# Reshaping a nanobody against an MmcQ/YjbR family protein

The starting design is a 118-residue nanobody that has no reliably predicted position on its target, an MmcQ/YjbR family DNA-binding protein from Hyphomicrobiales. All structures and binding effects here are computed, not measured.

Target: MMAEAFRDIALSFAGTSEQPHFERTAFRVRRIYATVPPDGLSANLCLDPDGQDHFVSLRPDLFSKVPNKWGDRGWTRLALPSADPDVVMSALLHAWRLAAA

Starting nanobody: QVQLQESGGGLVQAGGSLRLSCAASGSVSTDYKAGWYRQAPGKEREFVAAIDDDGSTTYADSVKGRFTISRDNAKNTVYLQMNSLKPEDTAVYYCAVQFLRDPSRVYWGQGTQVTVSS

The predicted pose of the binder on its target:
């Protein structure tokens, strides 16, 4: 999936806005729930540890824990080029629900 | 509860140096990502440099090799050392901080003016 398609999916969730975030672009409702680096080849999703474990187990070819303290809190890397829309939608919905709460 | 205060801006001639500081106060921890942005008149705010809680750094291409971001955890302070300054570095510089405890929030400073004369 191209980063533009990921962007369009994220912006389809109610209340989502796009903003700069350090070197990345962020998607926020009440809280930031996704970021994309400039190269557009991945996204970081703000999941909880249980959600992280779920998606990493379901699709280890797409999802991995961010390898630092942020990953310990649930931040999860998604590889975009090979990602299918259904999996991306499902993961973004989980992140969005946590951020909207 | 978190307040950020920038300092160290001013007027400097091209080729000169400045050191910006961003001091965090209030209910702070040492687990944070910090960065610097700048905004020139009539332009969008742009990313300059970031430093993560593990000390790893990222720079915009326009400042690589000239600017260095660093942190002093004992003082809860982030620095931007700006060397070989150019007139195009003229901008208001803002610090930004994202704490690990509340990663969805970003705190911003008020900004400090840097003016580089030719």
């Amino acid at each position: 999936m191209m980063a533009e398609a990921f962007r369009d999916i994220a912006l389809s969730f109610a209340g989502t806005s796009e903003q700069p975030h350090f070197e990345r672009t962020a998607f926020r409702v009440r809280r930031i729930y996704a970021t994309v680096p400039p190269d557009g080849l991945s996204a970081n999703l703000c999941l909880d540890p249980d959600g992280q474990d779920h998606f990493v187990s379901l699709r280890p070819d797409l999802f991995s824990k961010v390898p630092n303290k942020w990953g310990d809190r649930g931040w999860t890397r998604l590889a975009l080029p090979s990602a299918d829309p259904d999996v991306v939608m499902s993961a973004l919905l989980h992140a969005w629900r946590l951020a909207a709460a | 509860q978190v307040q950020l205060q920038e300092s160290g801006g001013g007027l400097v001639q091209a080729g000169g140096s400045l050191r910006l500081s961003c001091a965090a106060s209030g209910s702070v921890s040492t687990d944070y990502k910090a960065g610097w942005y700048r905004q020139a008149p009539g332009k969008e705010r742009e990313f300059v440099a970031a430093i993560d809680d593990d000390g790893s750094t990222t720079y915009a291409d326009s400042v690589k090799g000239r600017f260095t971001i660093s942190r002093d955890n004992a003082k809860n302070t982030v620095y931007l050392q700006m060397n070989s300054l150019k007139p195009e570095d003229t901008a208001v510089y803002y610090c930004a901080v994202q704490f690990l405890r509340d990663p969805s929030r970003v705190y911003w400073g008020q900004g400090t003016q840097v003016t580089v004369s030719s």

Numbering runs sequentially along each chain, and CDR1 to CDR3 are the nanobody's binding loops. Each candidate is made from and compared with the template, the best design so far.

## Pro103 to Leu

What does leucine do in place of CDR3's Pro103, whose contacts are uncertain?

Predicted affinity increases greatly, and this candidate becomes the template. Leu103 lies against target Arg31 and Trp70. Leucine offers more hydrophobic surface and a free backbone NH, either of which may help seat the loop.

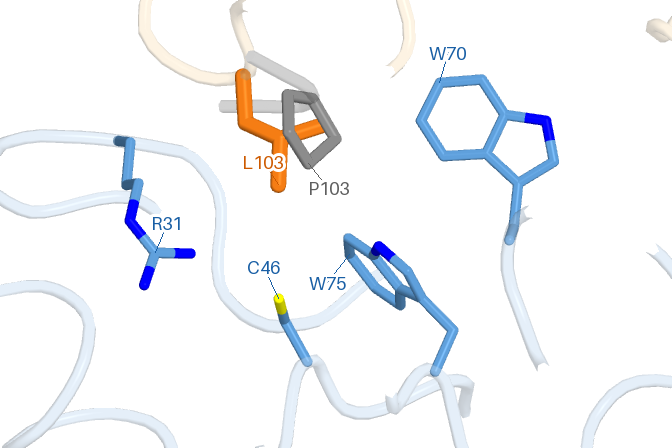
Pro103 (gray) to Leu (orange), with target Arg31, Cys46, Trp70 and Trp75 (blue). Here and below, any dashes link polar atoms that lie close in one sampled model; the discussion ignores those that don't recur across predictions.

## Arg101 to Phe

Arg101 in CDR3 only grazes target Arg73, so how does phenylalanine compare?

Computed binding goes down. Phe101 finds no lasting partner, probably leaving a hydrophobic ring exposed where arginine is comfortable in water.

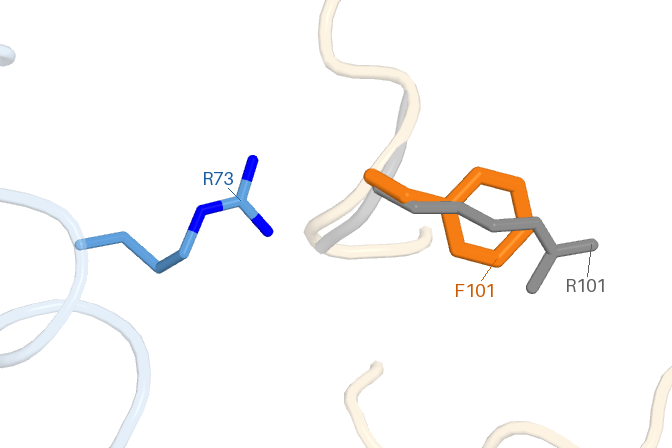
Arg101 to Phe, with target Arg73.

## Ser104 to Asp

What if CDR3's Ser104, whose backbone hydrogen-bonds to target Arg28, becomes aspartate?

This candidate is predicted to bind worse. Asp104 keeps the bond and leans on target Arg31, but the binder's Leu103 loses that arginine. The new contact seems a poor trade for leucine's packing.

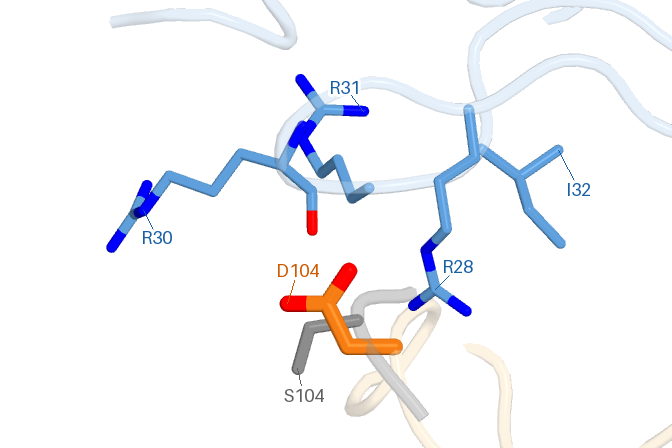
Ser104 to Asp, with target Arg28, Arg30, Arg31 and Ile32.

## Leu100 to Ile

Leu100 in CDR3 rests against target Lys69, Trp70 and Arg73. How does its isomer fare?

Computed binding goes up, and Ile100 joins the template. It keeps all three partners, while binder Asp54 gains a hydrogen bond to target Asn68 and binder Arg101 settles against target Arg73. Branching nearer the backbone may help the surrounding loops fit.

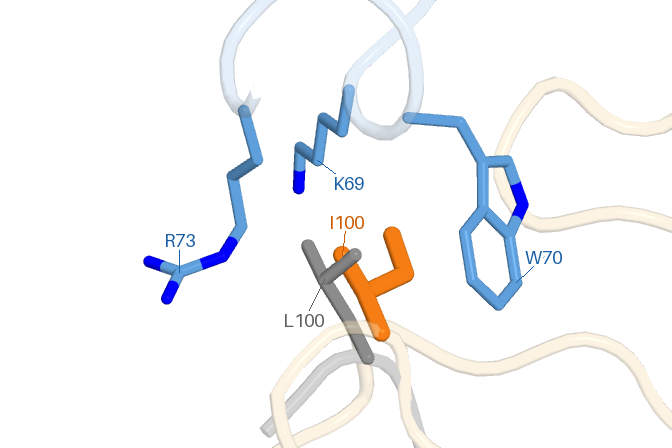
Leu100 to Ile, with target Lys69, Trp70 and Arg73.

## Val106 to Leu

What follows when leucine replaces CDR3's Val106, which just brushes target His21?

Predicted affinity increases, so Leu106 is carried forward. It meets target Phe22, probably because the longer hydrophobic side chain can reach that ring.

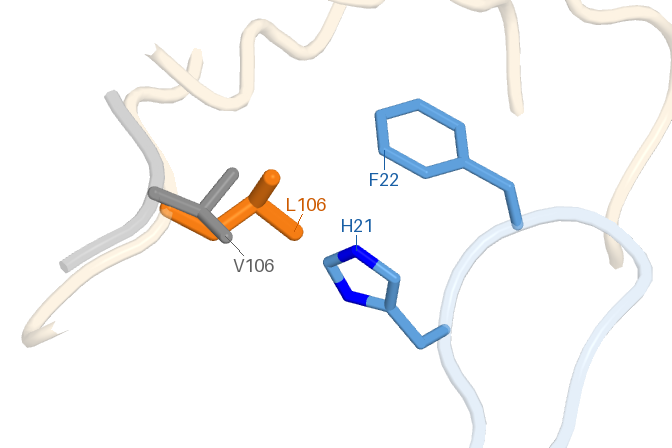
Val106 to Leu, with target His21 and Phe22.

## Ala96 to Met

Ala96, at the base of CDR3, scarcely reaches target Phe22. What does methionine change?

The candidate is predicted to bind worse. Met96 presses on Phe22, and binder Gln98 gains a hydrogen bond to target His21 but stops packing against it. The binder's Tyr37 also loses its packing with Phe22, suggesting that methionine displaces useful contacts.

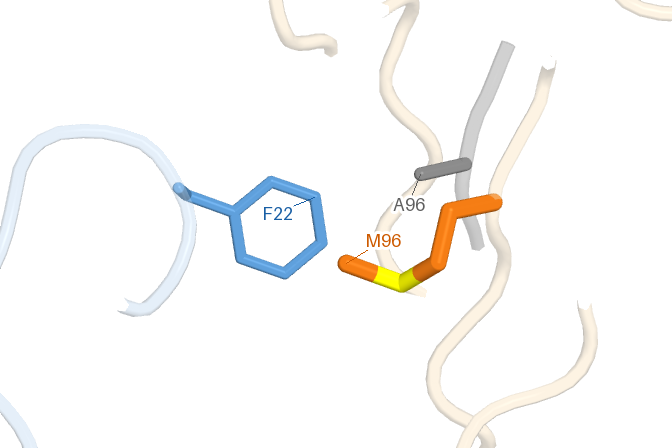
Ala96 to Met, with target Phe22.

## Ala34 to Val

How does valine compare with CDR1's Ala34, which has only marginal contact with target Phe22?

Computed binding goes down. Val34 touches the ring just as faintly, and the contacts do not explain the decline.

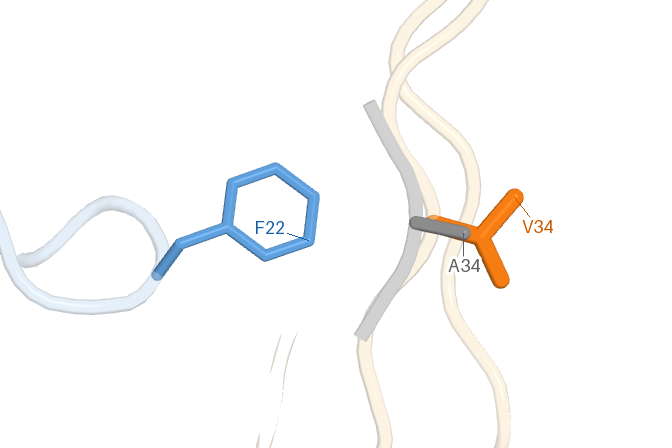
Ala34 to Val, with target Phe22.

## Ala96 to Tyr

What if Ala96, on the fringe of target Phe22, becomes tyrosine?

Predicted affinity is about the same, and the template keeps alanine. Tyr96 lies against target His21 and Phe22 and hydrogen-bonds to the histidine. Among other shifts, binder Asp53 gains a salt bridge to target Lys69, while binder Asp54 loses its bond to target Asn68. Gains and losses appear to cancel.

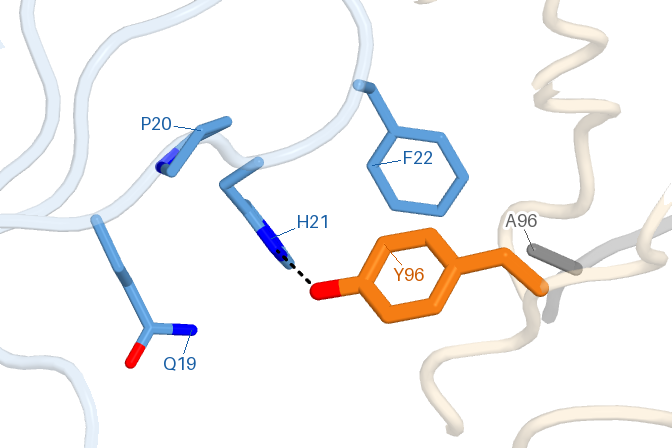
Ala96 to Tyr, with target Gln19, Pro20, His21 and Phe22.

## Asp54 to Met

Asp54 in CDR2 touches target Asn68 and hydrogen-bonds to it. What does methionine do here?

Predicted affinity decreases. Met54 keeps the contact without the bond, binder Asp52 loses its bond to target Trp70, and binder Asp53 slips off target Lys69. Aspartate's polar tip probably helps position the whole loop.

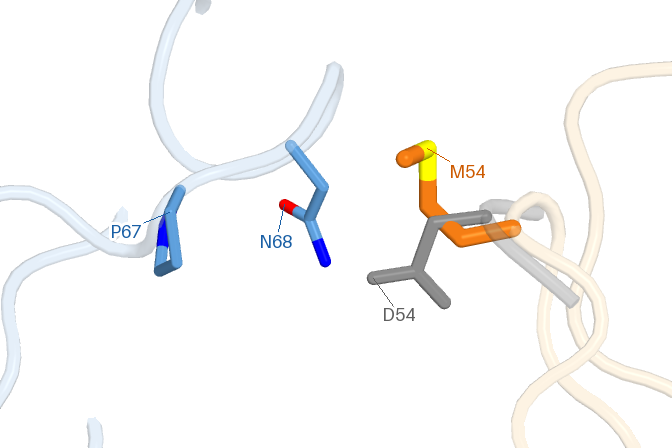
Asp54 to Met, with target Pro67 and Asn68.

## Gln98 to Thr

How does threonine fare in place of CDR3's Gln98, which lies against target His21 and Phe22?

Computed binding goes down sharply. Thr98 keeps both partners and adds target Trp70, but a backbone-to-backbone hydrogen bond between binder Leu103 and target Ile32 disappears. The shorter, branched residue may distort CDR3.

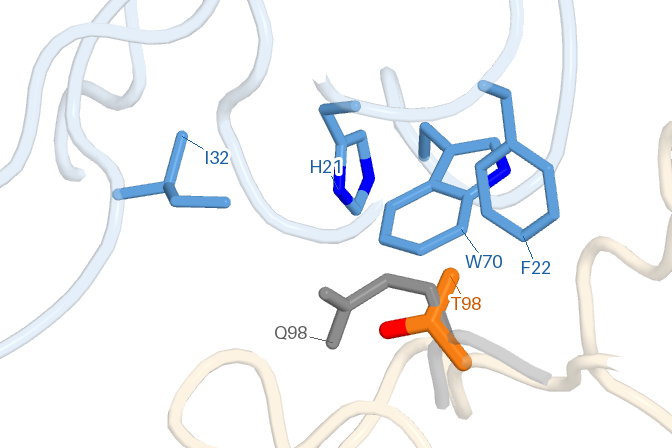
Gln98 to Thr, with target His21, Phe22, Ile32 and Trp70.

## Asp52 to Arg

Asp52 in CDR2 hydrogen-bonds to target Trp70. What happens with arginine?

This candidate is predicted to bind far worse and can no longer be placed reliably. A long, positive side chain probably cannot reproduce aspartate's compact hydrogen bond.

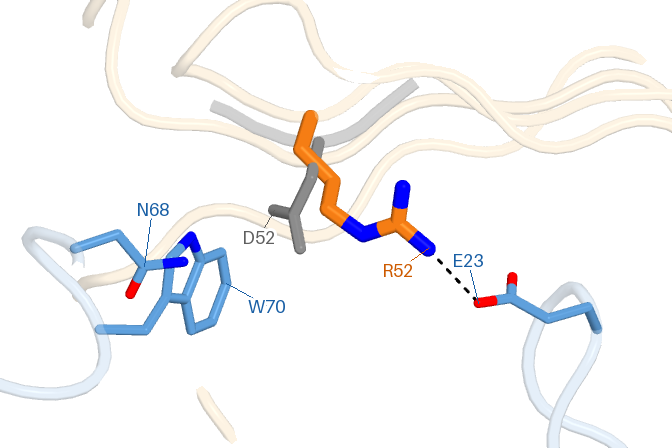
Asp52 to Arg, with target Glu23, Asn68 and Trp70.

## Asp53 to Pro

What if proline replaces CDR2's Asp53, which leans on target Lys69 and hydrogen-bonds to target Trp70?

Predicted affinity decreases steeply. Pro53 merely skims Trp70, binder Asp54 lets go of target Asn68, and binder Leu103 comes away from Trp70. Proline removes a hydrogen-bonding side chain and likely bends the loop as well.

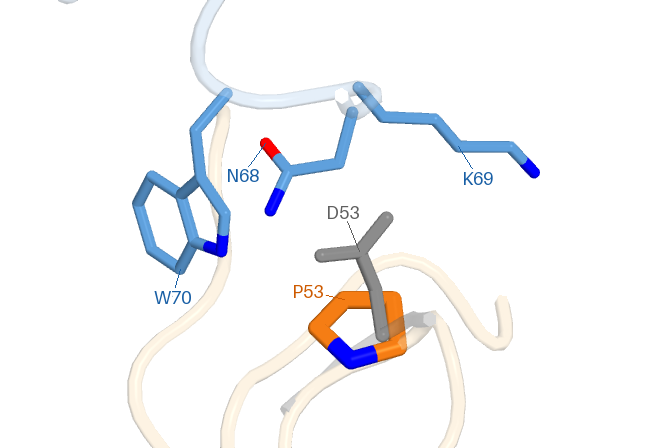
Asp53 to Pro, with target Asn68, Lys69 and Trp70.

## Asp31 to Tyr

Asp31 in CDR1 sits against target Lys69 in a salt bridge. How does tyrosine compare?

Computed binding goes down a long way, and the nanobody's position becomes uncertain. A bulky, neutral ring cannot supply the charge pair, which may be an important anchor.

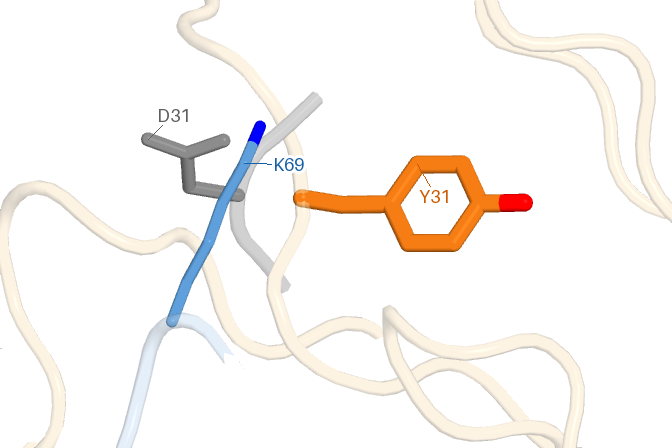
Asp31 to Tyr, laid onto the template's pose, with target Lys69.

## Asp52 to Trp

What does tryptophan do in place of Asp52, a hydrogen-bond partner of target Trp70?

Predicted affinity decreases. Trp52 rests on Trp70 without the bond, while binder Asp53 and Asp54 lose contacts with target Lys69 and Asn68, respectively. The large ring seems to push its neighbors out of place.

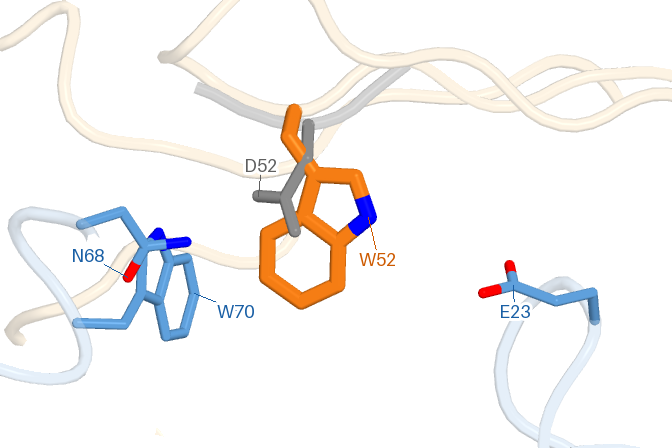
Asp52 to Trp, with target Glu23, Asn68 and Trp70.

## Lys33 to Val

Lys33 in CDR1 touches target Phe22 and forms a salt bridge with target Glu23, close to the target's positive Arg24. What does valine change?

The candidate is predicted to bind worse. Val33 contacts target Phe22 and Trp70, but the salt bridge is gone, as is binder Asp54's bond to target Asn68. These losses apparently outweigh any relief from repulsion.

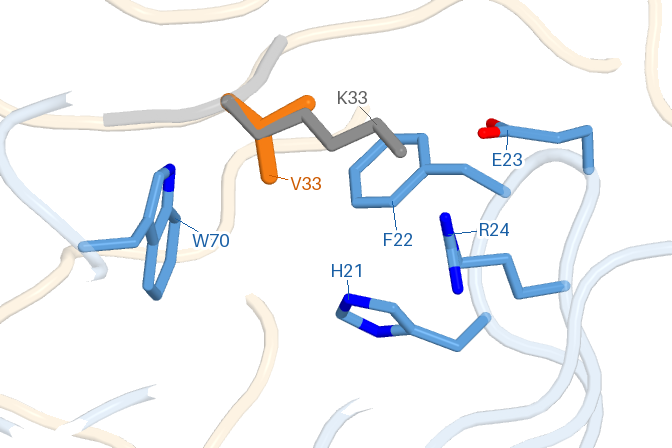
Lys33 to Val, with target His21, Phe22, Glu23, Arg24 and Trp70.

## Asp52 to Glu

What if Asp52, with its bond to target Trp70, keeps its charge but grows by one carbon?

Computed binding goes down. Glu52 lacks the bond and sits near the negative target Glu23, while binder Asp53 and Asp54 lose their contacts with target Lys69 and Asn68. All three replacements suggest that aspartate's precise fit matters beyond its charge.

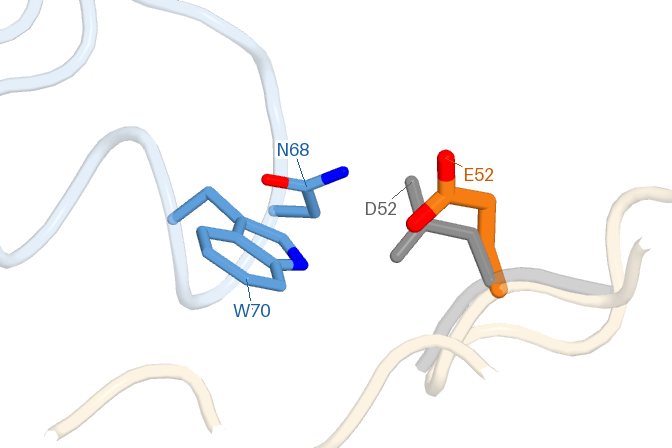
Asp52 to Glu, with target Asn68 and Trp70.

## Gly35 to His

Gly35 in CDR1 makes glancing contact with target Phe22. How does histidine fare?

Predicted affinity decreases greatly, and no dependable placement remains. Glycine may leave room for the target's ring that histidine takes away.

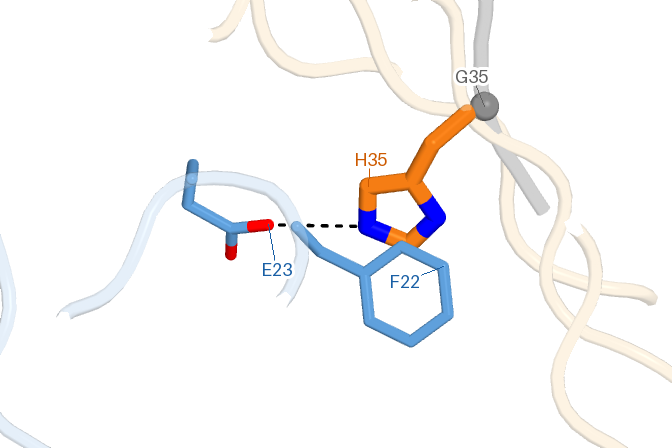
Gly35 to His, with target Phe22 and Glu23.

## Ala96 to Phe

What follows when Ala96, lightly touching target Phe22, becomes phenylalanine?

This candidate is predicted to bind far worse. Phe96 meets target His21 and Phe22, but binder Asp54 leaves target Asn68 and binder Leu103 loses its backbone bond to target Ile32. Bulk here seems to disturb other contacts, a cost that tyrosine's hydrogen bond may offset and that methionine and phenylalanine do not.

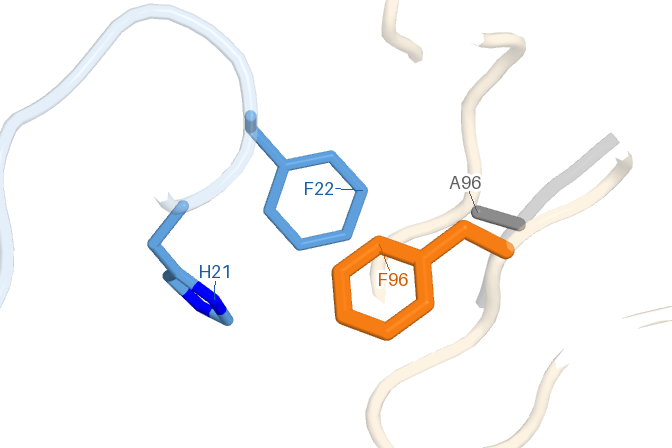
Ala96 to Phe, with target His21 and Phe22.

## Leu103 to Phe

Leu103 nestles among target Arg31, Trp70 and Trp75, its backbone bonded to that of target Ile32. What does phenylalanine do?

Computed binding goes down markedly. Phe103 keeps the three packing partners and adds target Cys46, but the backbone bond is lost and binder Arg101 no longer rests on target Arg73. The ring is probably too large to let the backbones pair.

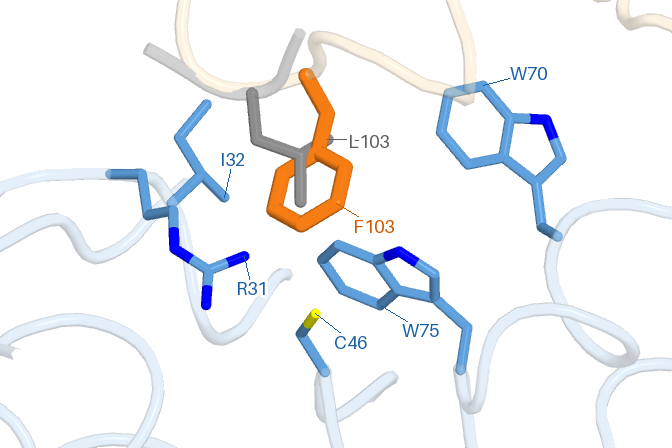
Leu103 to Phe, with target Arg31, Ile32, Cys46, Trp70 and Trp75.

## The resulting design

The best design carries Pro103 to Leu, Leu100 to Ile and Val106 to Leu, all in CDR3. It is predicted to bind far better than the start, with a confidently modelled interface.

Final nanobody: QVQLQESGGGLVQAGGSLRLSCAASGSVSTDYKAGWYRQAPGKEREFVAAIDDDGSTTYADSVKGRFTISRDNAKNTVYLQMNSLKPEDTAVYYCAVQFIRDLSRLYWGQGTQVTVSS

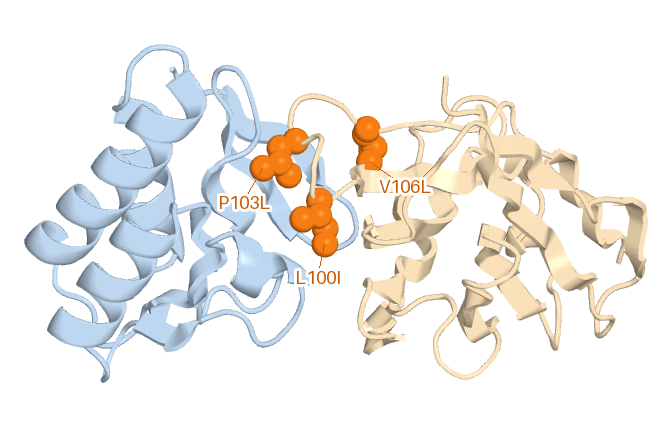
The final complex, with the target pale blue, the binder pale orange and the replaced side chains as orange spheres.

## What this target wants from a binder

The predictions favor medium-sized aliphatic side chains in CDR3 around two target rings: Ile100 and Leu103 at Trp70, and Leu106 at Phe22. Binder Leu103 also pairs its backbone with target Ile32, and losing that bond accompanies large predicted declines. Gln98, Arg101 and Ser104 in the same loop are each preferred to the one alternative tried.

Outside CDR3, the predictions favor well-placed charged residues. Binder Asp31 and Lys33 form salt bridges with target Lys69 and Glu23, while the short aspartates at binder positions 52 to 54 hydrogen-bond to target Trp70 and Asn68.

Target Phe22, already flanked by binder Tyr37, Phe47 and Ala50, appears well served by small residues at binder positions 34, 35 and 96, although tyrosine is tolerated at 96. The predictions argue against crowding that space, putting proline at binder position 53 or 103, or trading hydrogen bonds and salt bridges for extra packing.